# Mutating a minibinder against a shikimate dehydrogenase domain protein

The surface this binder covers is mostly helical, with a few strands alongside, and it mixes aliphatic and aromatic side chains with charged ones. It belongs to a Campylobacterales protein annotated as containing a shikimate dehydrogenase substrate binding N-terminal domain.

Target sequence: MRRMQRPVQLGRRGKNLPPLPARRRRSDGIMGVEFMMNNDNSITVETLLYGYIAENAHSSRFSAVSNKLFKESGVNAMIIPMNIRPDDVAFTISQMRSSKLSGAVIANEYQEEAYTLLDGATDAAKVQGYCDLIRIEEGKLIGDLITPSALERYADAFDEDVALMAATRYFYDLITEEKRQ

Starting binder, 67 residues in three helices: MVLVIITAIKNLEAIMEPLGGPPDEVIDKLIDIVAEVVKESGDPKEALERILERELKLVKEYFEENS

Computed backbone of the complex, before any changes:
């Protein structure tokens, strides 16, 4: 019996283009974003638009929470959830350069591929080789990675709170031990 | 202020990812904090620092109440 949890990273197989079901779900795409802009009276030319690019953009509360906060805070911005299939990620991100978007947040499953498509990146993204945020600056895609900074800030803020650090580490170790079994 | 809001939410998700993500009650409390700070602040850097400080406090309180 093989106990290795290896070597299959099924999330990566879209790039190798195995035989697919006879019918594929459509990706939302940049043109879908522009259609929504033209048919939503609350969106103006001044509204800052950020895509949320994910295989299932509604599997988390991220877009809904962000949009609620924009409204409650008086910030004229909107997150556009974008359901993007793996084989459409490169095309979608490439089209951002000529779109009305100000940027996009990239779901975990696409962060490594998104990094390969950038015109530039902050040091945080370069060190790790993936990005969770893309800004569009003068037609160029500039990637960033904001999640590791949160963990570093958390650790720095609680250097003297050993009990809290231990609890967070304990939950992390428990989860990773379970995956090994 | 757009990136302030995005960063706050992604940071909470990252901090609580080992628990399967932030619970709805933690998210609801963060919403109140962020809305308050963003309305009161004109400086994105100061707003983010304030939000992240309160966010970490919120997470610590959650762990203390549920551990």
């Amino acid at each position: 019996m093989r106990r290795m949890q290896r070597p299959v990273q099924l999330g990566r197989r879209g790039k190798n283009l195995p035989p697919l079901p006879a019918r594929r779900r459509r990706s939302d795409g940049i043109m879908g974003v522009e259609f929504m802009m033209n048919n939503d009276n609350s969106i103006t030319v001044e509204t800052l638009l950020y895509g949320y690019i994910a295989e299932n953009a509604h599997s988390s509360r991220f877009s809904a929470v962000s949009n609620k906060l924009f409204k409650e805070s008086g910030v004229n911005a909107m997150i556009i959830p974008m359901n993007i299939r793996p084989d459409d990620v490169a095309f979608t991100i490439s089209q951002m350069r000529s779109s009305k978007l100000s940027g996009a947040v990239i779901a975990n499953e696409y962060q490594e591929e998104a990094y390969t498509l950038l015109d530039g990146a902050t040091d945080a993204a370069k060190v790790q080789g993936y990005c969770d945020l893309i800004r569009i600056e003068e037609g160029k895609l500039i990637g960033d990675l904001i999640t590791p900074s949160a963990l570093e800030r958390y650790a720095d803020a609680f250097d003297e709170d050993v009990a809290l650090m231990a609890a967070t580490r304990y939950f992390y170790d428990l989860i990773t031990e379970e995956k090994r079994q | 202020m757009v990136l302030v809001i995005i960063t706050a939410i992604k940071n909470l998700e990252a901090i609580m990812e080992p628990l399967g993500g932030p619970p709805d009650e933690v998210i609801d409390k963060l919403i109140d904090i962020v809305a308050e700070v963003v309305k009161e602040s004109g400086d994105p850097k100061e707003a983010l620092e304030r939000i992240l400080e309160r966010e970490l406090k919120l997470v610590k309180e959650y762990f203390e109440e549920n551990s």

All structures and binding effects here are computed predictions, not measurements. Each step makes one mutation in the running best, which at first is the starting binder.

## 1. V38A

Binder V38, in helix 2, rests against target S73. True or false: V38A changes predicted binding very little.

Result: True. Alanine only grazes S73, and nearby contacts rearrange, with binder D28 gaining a salt bridge to target K68. Valine's extra carbons seem dispensable, but with no gain, the starting binder remains the running best.

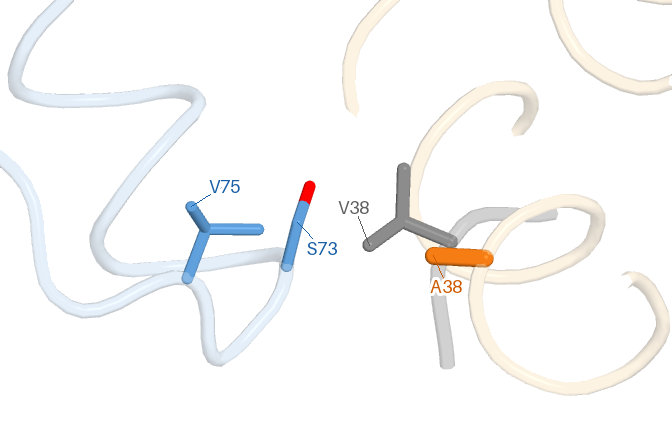
V38A beside target S73 and V75, with the old side chain gray, the new one orange and target residues blue. Each close-up shows one of several predicted models, with close polar atoms joined by dashes; the discussion ignores those that don't recur across predictions.

## 2. V38T

Threonine keeps the branched shape with which binder V38 meets target S73, but adds a hydroxyl. Does V38T damage predicted binding?

Result: It doesn't; modelled binding is stable, and valine stays. Threonine still sits against S73. A small, polar partner like serine probably asks little of this position.

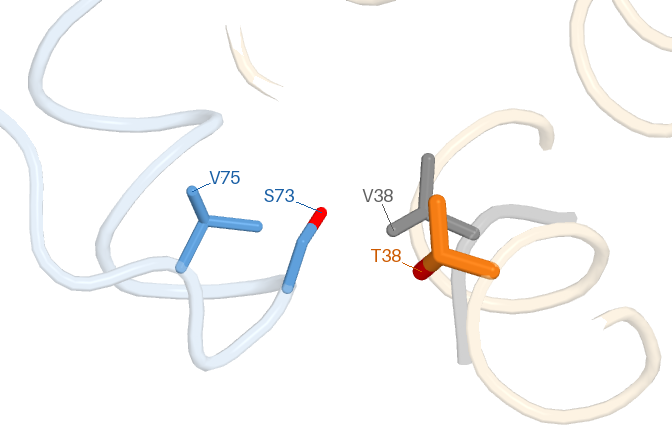
V38T with target S73 and V75.

## 3. L19M

Binder L19, in the loop after helix 1, touches target F171. True or false: with L19M, the binder is predicted to hold the target less well than the running best.

Result: False; it is expected to bind about as well, and the mutation is set aside. Methionine finds no lasting contact, and binder F63 also leaves F171, suggesting that this aromatic contributes little here.

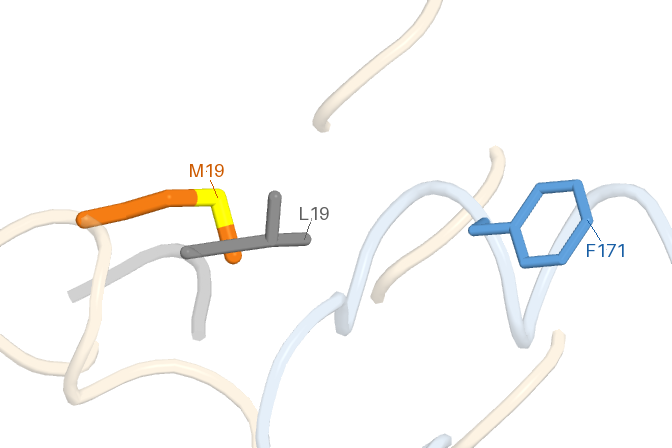
L19M near target F171.

## 4. L52F

Binder L52, in helix 3, lies against target R153. True or false: L52F makes little difference to predicted binding.

Result: False; predicted binding improves, and L52F joins the running best. Phenylalanine keeps the R153 contact, while binder A14 gains target L151 and binder P18 gains target F171. A flat ring plausibly offers arginine's long chain and charged tip a better resting surface than leucine does.

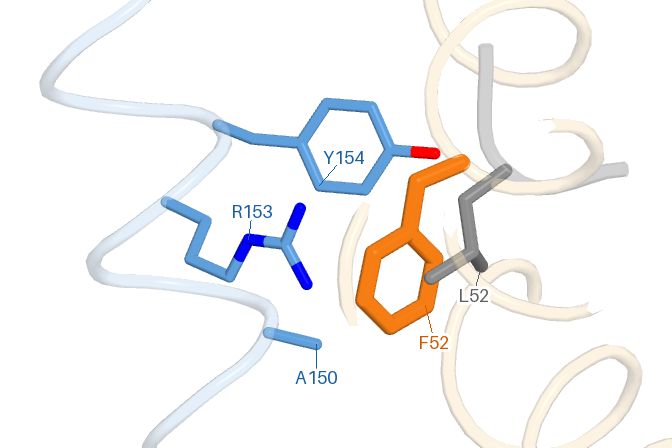
L52F with target A150, R153 and Y154.

## 5. N11F

Binder N11, in helix 1, contacts target A150. Does replacing its amide with a ring, N11F, harm predicted binding?

Result: It doesn't; computed binding holds level, and N11 stays. Phenylalanine reaches both A150 and L151, but the binder shifts, and its T7, A14 and I15 lose target I146, L151 and Y154, respectively. The new packing may simply offset what it displaces.

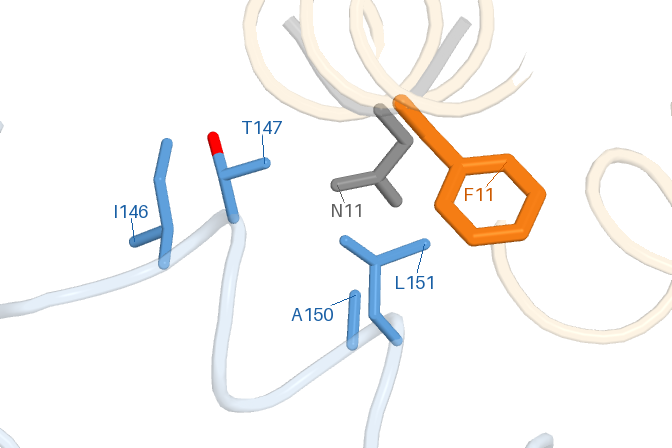
N11F with target I146, T147, A150 and L151.

## 6. I5S

Binder I5, in helix 1, sits against target L69 and F70. True or false: I5S leaves the binder a poorer predicted partner than the running best.

Result: True; it is modelled to bind less well and is dropped. Serine still touches both residues, but several helix 2 contacts disappear. A small hydroxyl side chain is probably poor cover for two greasy ones.

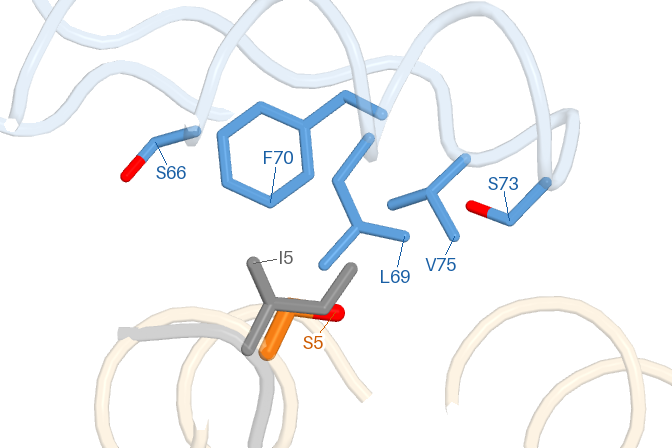
I5S with target L69, F70 and their neighbors.

## 7. I5V

Valine is hydrophobic and branched like binder I5, but brings one carbon less to target L69 and F70. True or false: I5V hardly changes predicted binding.

Result: False; predicted binding deteriorates, so isoleucine stays. Valine touches the same pair, and contacts elsewhere are unchanged. Together with serine, this suggests that the spot needs enough hydrophobic volume to fill it.

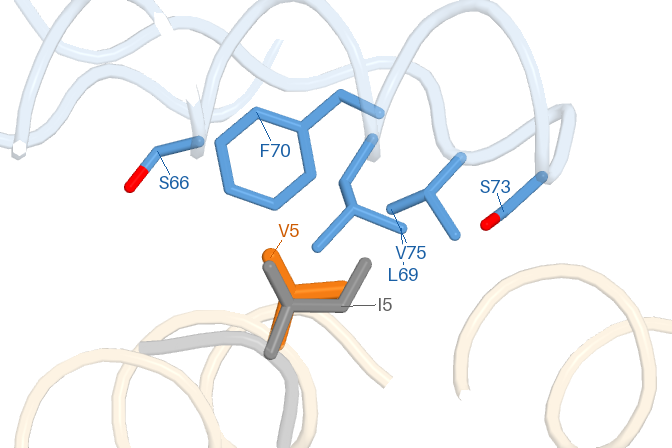
I5V with target L69, F70 and their neighbors.

## 8. L3E

Binder L3, near the start of helix 1, leans on target Y50 and L133. Does introducing a negative charge with L3E damage predicted binding?

Result: It doesn't; modelled binding improves, and the running best now carries L3E and L52F. Glutamate gives up leucine's contacts to lie against target R135 and form a salt bridge with it. Binder L56 also gains target F158. The charge pair is the likeliest benefit: a hydrophobic contact can be worth trading when an arginine is within reach.

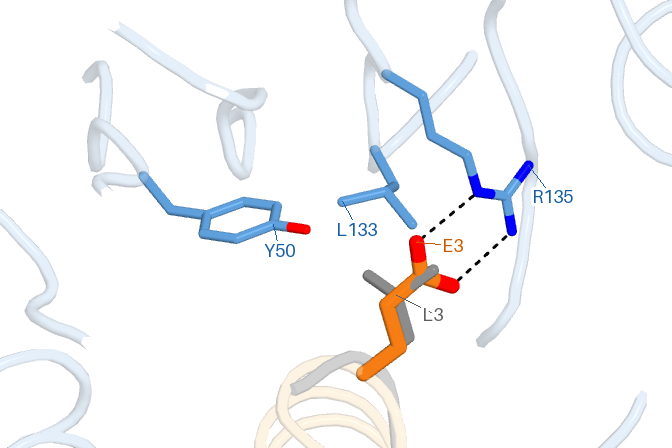
L3E with target Y50, L133 and R135.

## 9. L19M

In the current running best, binder loop residue L19 has no persistent target contact. True or false: in this background, L19M weakens predicted binding.

Result: False; the binder is now expected to bind better, and L19M is carried forward. Methionine has no stable contact either, so nothing at its own position explains the gain. Elsewhere, binder K10 leaves target F62 and forms a salt bridge with target D132, while binder E3 gains target L133. The effect may be indirect, and comparison with step 3 suggests that it depends on the other mutations present.

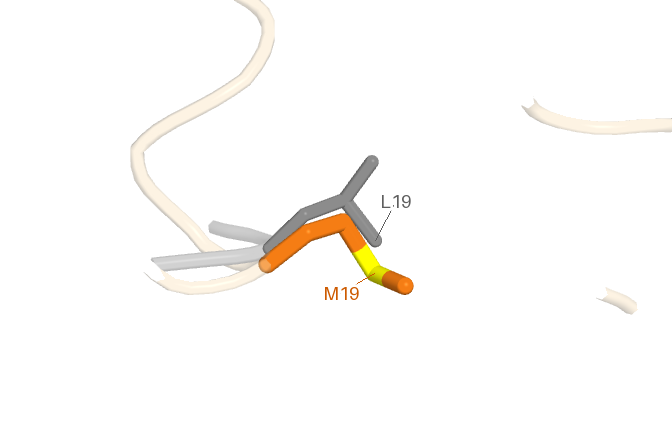
L19M, with the old binder laid onto the new pose and no target residue close enough to draw.

## 10. L56W

Binder L56, in helix 3, nestles against target Y154, A157 and F158. True or false: L56W has little effect on predicted binding.

Result: False; computed binding deteriorates, and leucine stays. Tryptophan contacts target L164 and M165 instead, while binder T7 and K10 lose their packing against target I146 and D132. The large ring probably cannot fit leucine's niche.

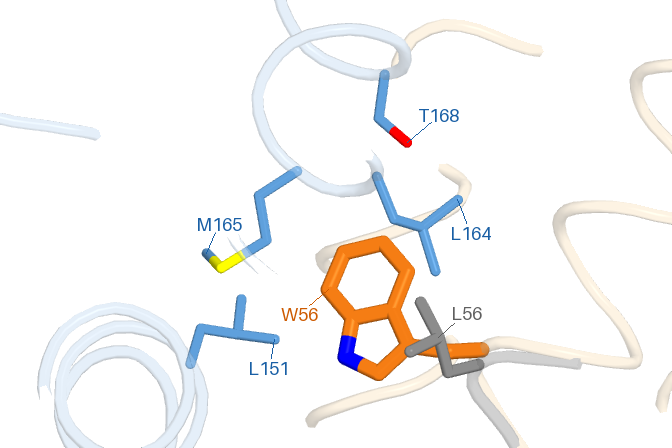
L56W with target L151, L164, M165 and T168, the old binder laid onto the new pose.

## 11. F52V

Binder F52 now spans target R153 and Y154. Does the smaller side chain of F52V hurt predicted binding?

Result: It does; modelled binding suffers, so F52 stays. Valine keeps Y154 but loses R153, and binder K10's salt bridge to target D132 disappears. With phenylalanine also favored over leucine, broad coverage of the arginine appears to matter.

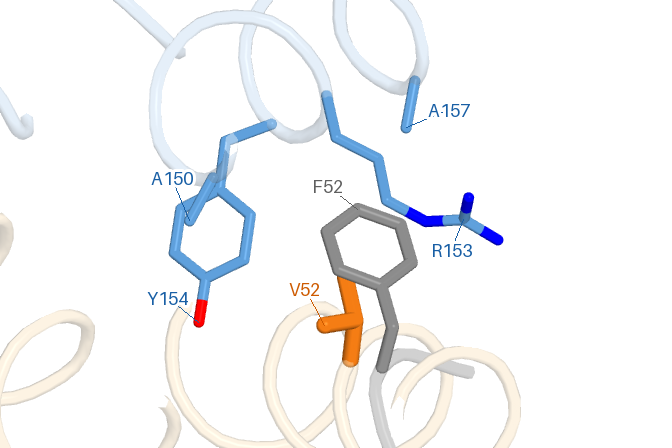
F52V with target A150, R153, Y154 and A157.

## 12. V38L

Binder V38 still rests on target S73. True or false: lengthening it with V38L lowers predicted binding relative to the running best.

Result: True; it is expected to bind less well and is discarded. Leucine scarcely meets S73, the binder shifts, and the salt bridges from binder K10 and E17 to target D132 and R169 break. Alanine and threonine were tolerated, albeit in an earlier background, so extra bulk may be the problem.

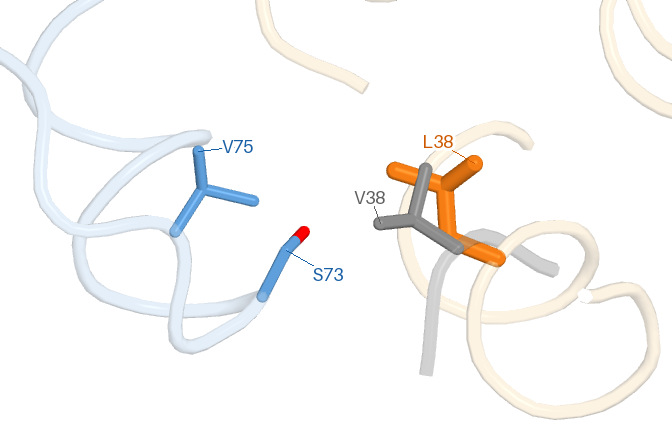
V38L with target S73 and V75.

## 13. I15K

Binder I15, late in helix 1, contacts target Y154. True or false: I15K leaves predicted binding much as it is.

Result: False; predicted binding deteriorates, and I15 stays. Lysine touches Y154 and reaches F171, but the binder moves, separating its K10 from target D132 and its N11 from target A150. A flexible, charged chain may suit this largely hydrophobic neighborhood less than compact isoleucine.

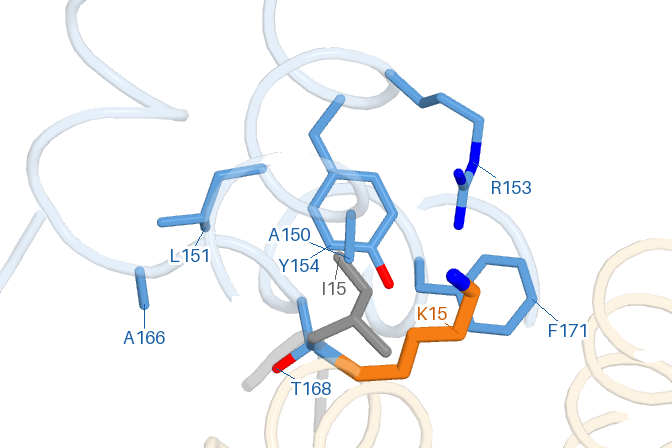
I15K with target Y154, F171 and surrounding residues.

## 14. I15L

Leucine has the same atoms as binder I15, the partner of target Y154, but branches farther from the backbone. Does I15L damage predicted binding?

Result: It does; computed binding suffers, and the mutation is dropped. Leucine loses Y154 and only brushes target A166, and binder K10 again parts from target D132. Since both replacements fall short, isoleucine's shape seems to matter beyond its greasiness.

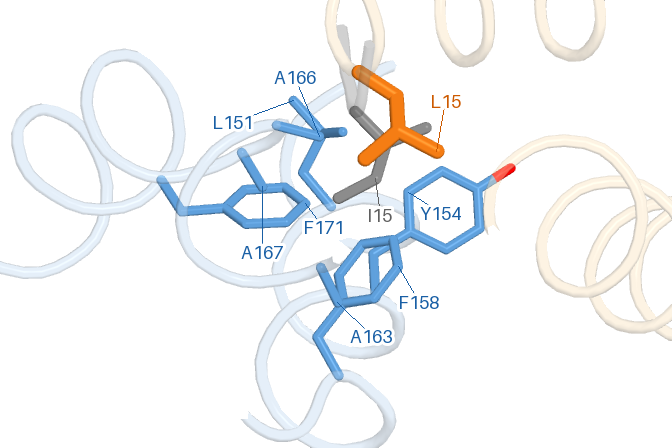
I15L with target Y154, A166 and surrounding residues.

## 15. V2L

Binder V2, at the start of helix 1, tucks against target L48, Y50 and F70. True or false: V2L is predicted to bind less well than the running best.

Result: True; modelled binding weakens, so valine stays. Leucine keeps those partners and adds target A77, but binder E3 loses target L133 and binder K10 loses target D132. The longer side chain may nudge the helix, costing more than it adds.

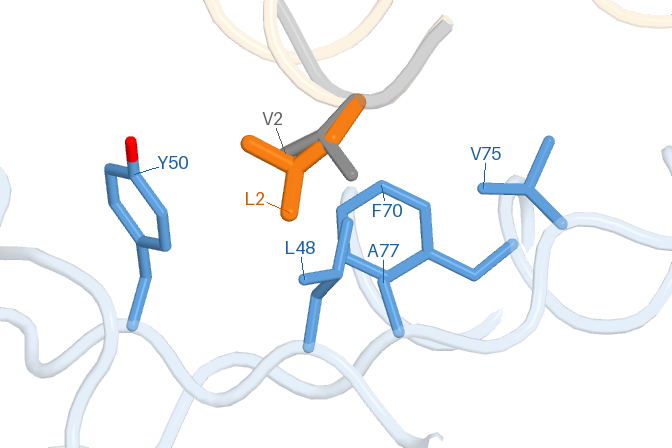
V2L with target L48, Y50, F70, V75 and A77.

## 16. I9V

Binder I9, midway along helix 1, contacts target F62, V65, S66 and L69. True or false: I9V changes predicted binding very little.

Result: True, and the running best keeps I9. Valine retains only F62 and V65, but binder V2, I5 and K10 pick up target A77, V75 and F62, respectively, perhaps compensating. The same trim that costs predicted binding at position 5 is tolerated here.

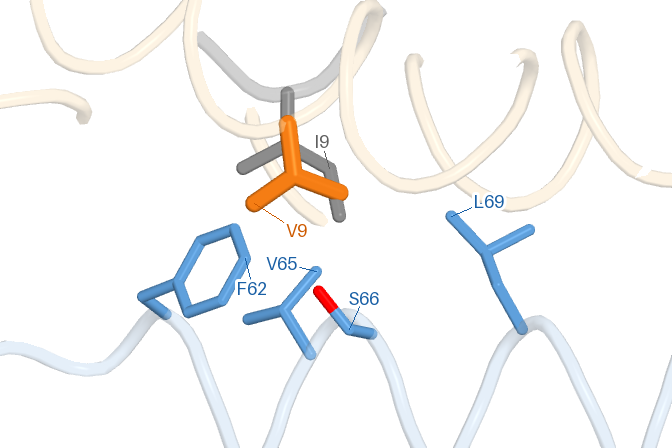
I9V with target F62, V65, S66 and L69.

## 17. A35Q

Binder A35, in helix 2, sits against target E72. Does the longer, polar side chain of A35Q harm predicted binding?

Result: It does; expected binding suffers, and alanine stays. Glutamine keeps the contact and hydrogen bonds to E72's backbone, and binder D32 no longer lies near that like charge, though binder K39 loses target S73. These mostly favorable-looking changes don't explain the decline.

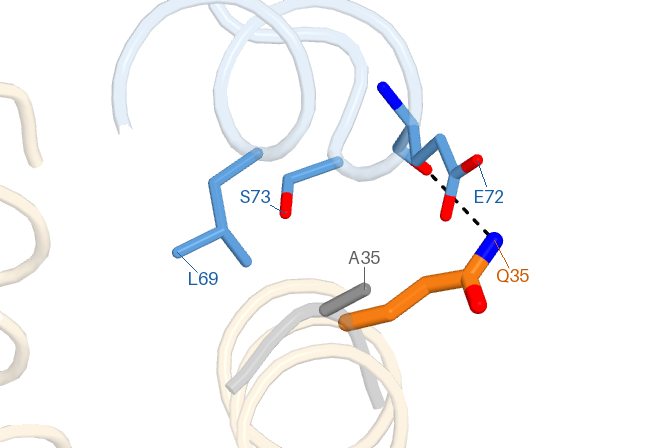
A35Q with target L69, E72 and S73.

## 18. L56K

Binder L56 meets target Y154, A157 and F158. True or false: with L56K, predicted binding falls below that of the running best.

Result: True; it is modelled to bind less well, and leucine stays. Lysine keeps Y154 and A157 but loses F158, and binder K10's salt bridge to target D132 goes too. Tryptophan also lost F158, so a medium-sized hydrophobe appears to fit this niche best.

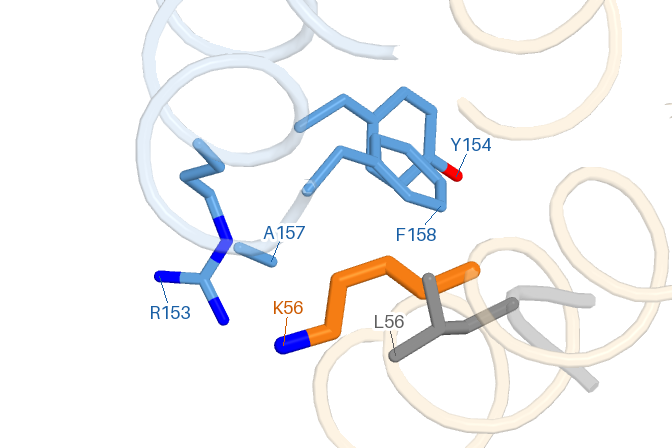
L56K with target R153, Y154, A157 and F158.

## What this target wants

The best design overall carries L3E, L19M and L52F. It is predicted to bind far better than the starting binder, with a confidently modelled interface.

Final sequence: MVEVIITAIKNLEAIMEPMGGPPDEVIDKLIDIVAEVVKESGDPKEALERIFERELKLVKEYFEENS

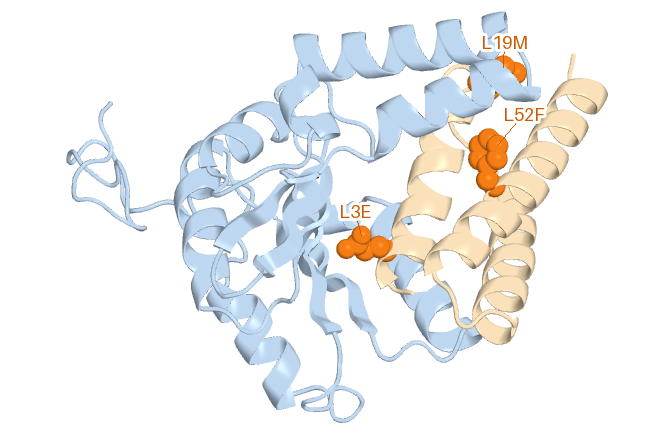
The whole final complex, with the target pale blue, the binder pale orange and the mutated side chains as orange spheres.

The predictions favor closely fitted hydrophobic side chains on binder helix 1: valine at 2 against target L48, Y50 and F70, isoleucine at 5 against L69 and F70, and isoleucine at 15 against Y154. Position 9 accepts isoleucine or valine. On helix 3, they favor phenylalanine at 52 across target R153 and Y154, and leucine at 56 against Y154, A157 and F158.

Around that packing, they favor complementary charges, especially binder E3 with target R135. The pairing of binder K10 with target D132 appears alongside methionine at 19 and fades in most later variants with weaker predicted binding, although no mutation tests it directly.

The predictions argue against shrinking binder positions 5 or 52, enlarging 2, 35 or 38, putting lysine at 15 or 56, and using leucine at 15 or tryptophan at 56. On this surface, an added contact seems worthwhile only if the rest of the binder stays well seated.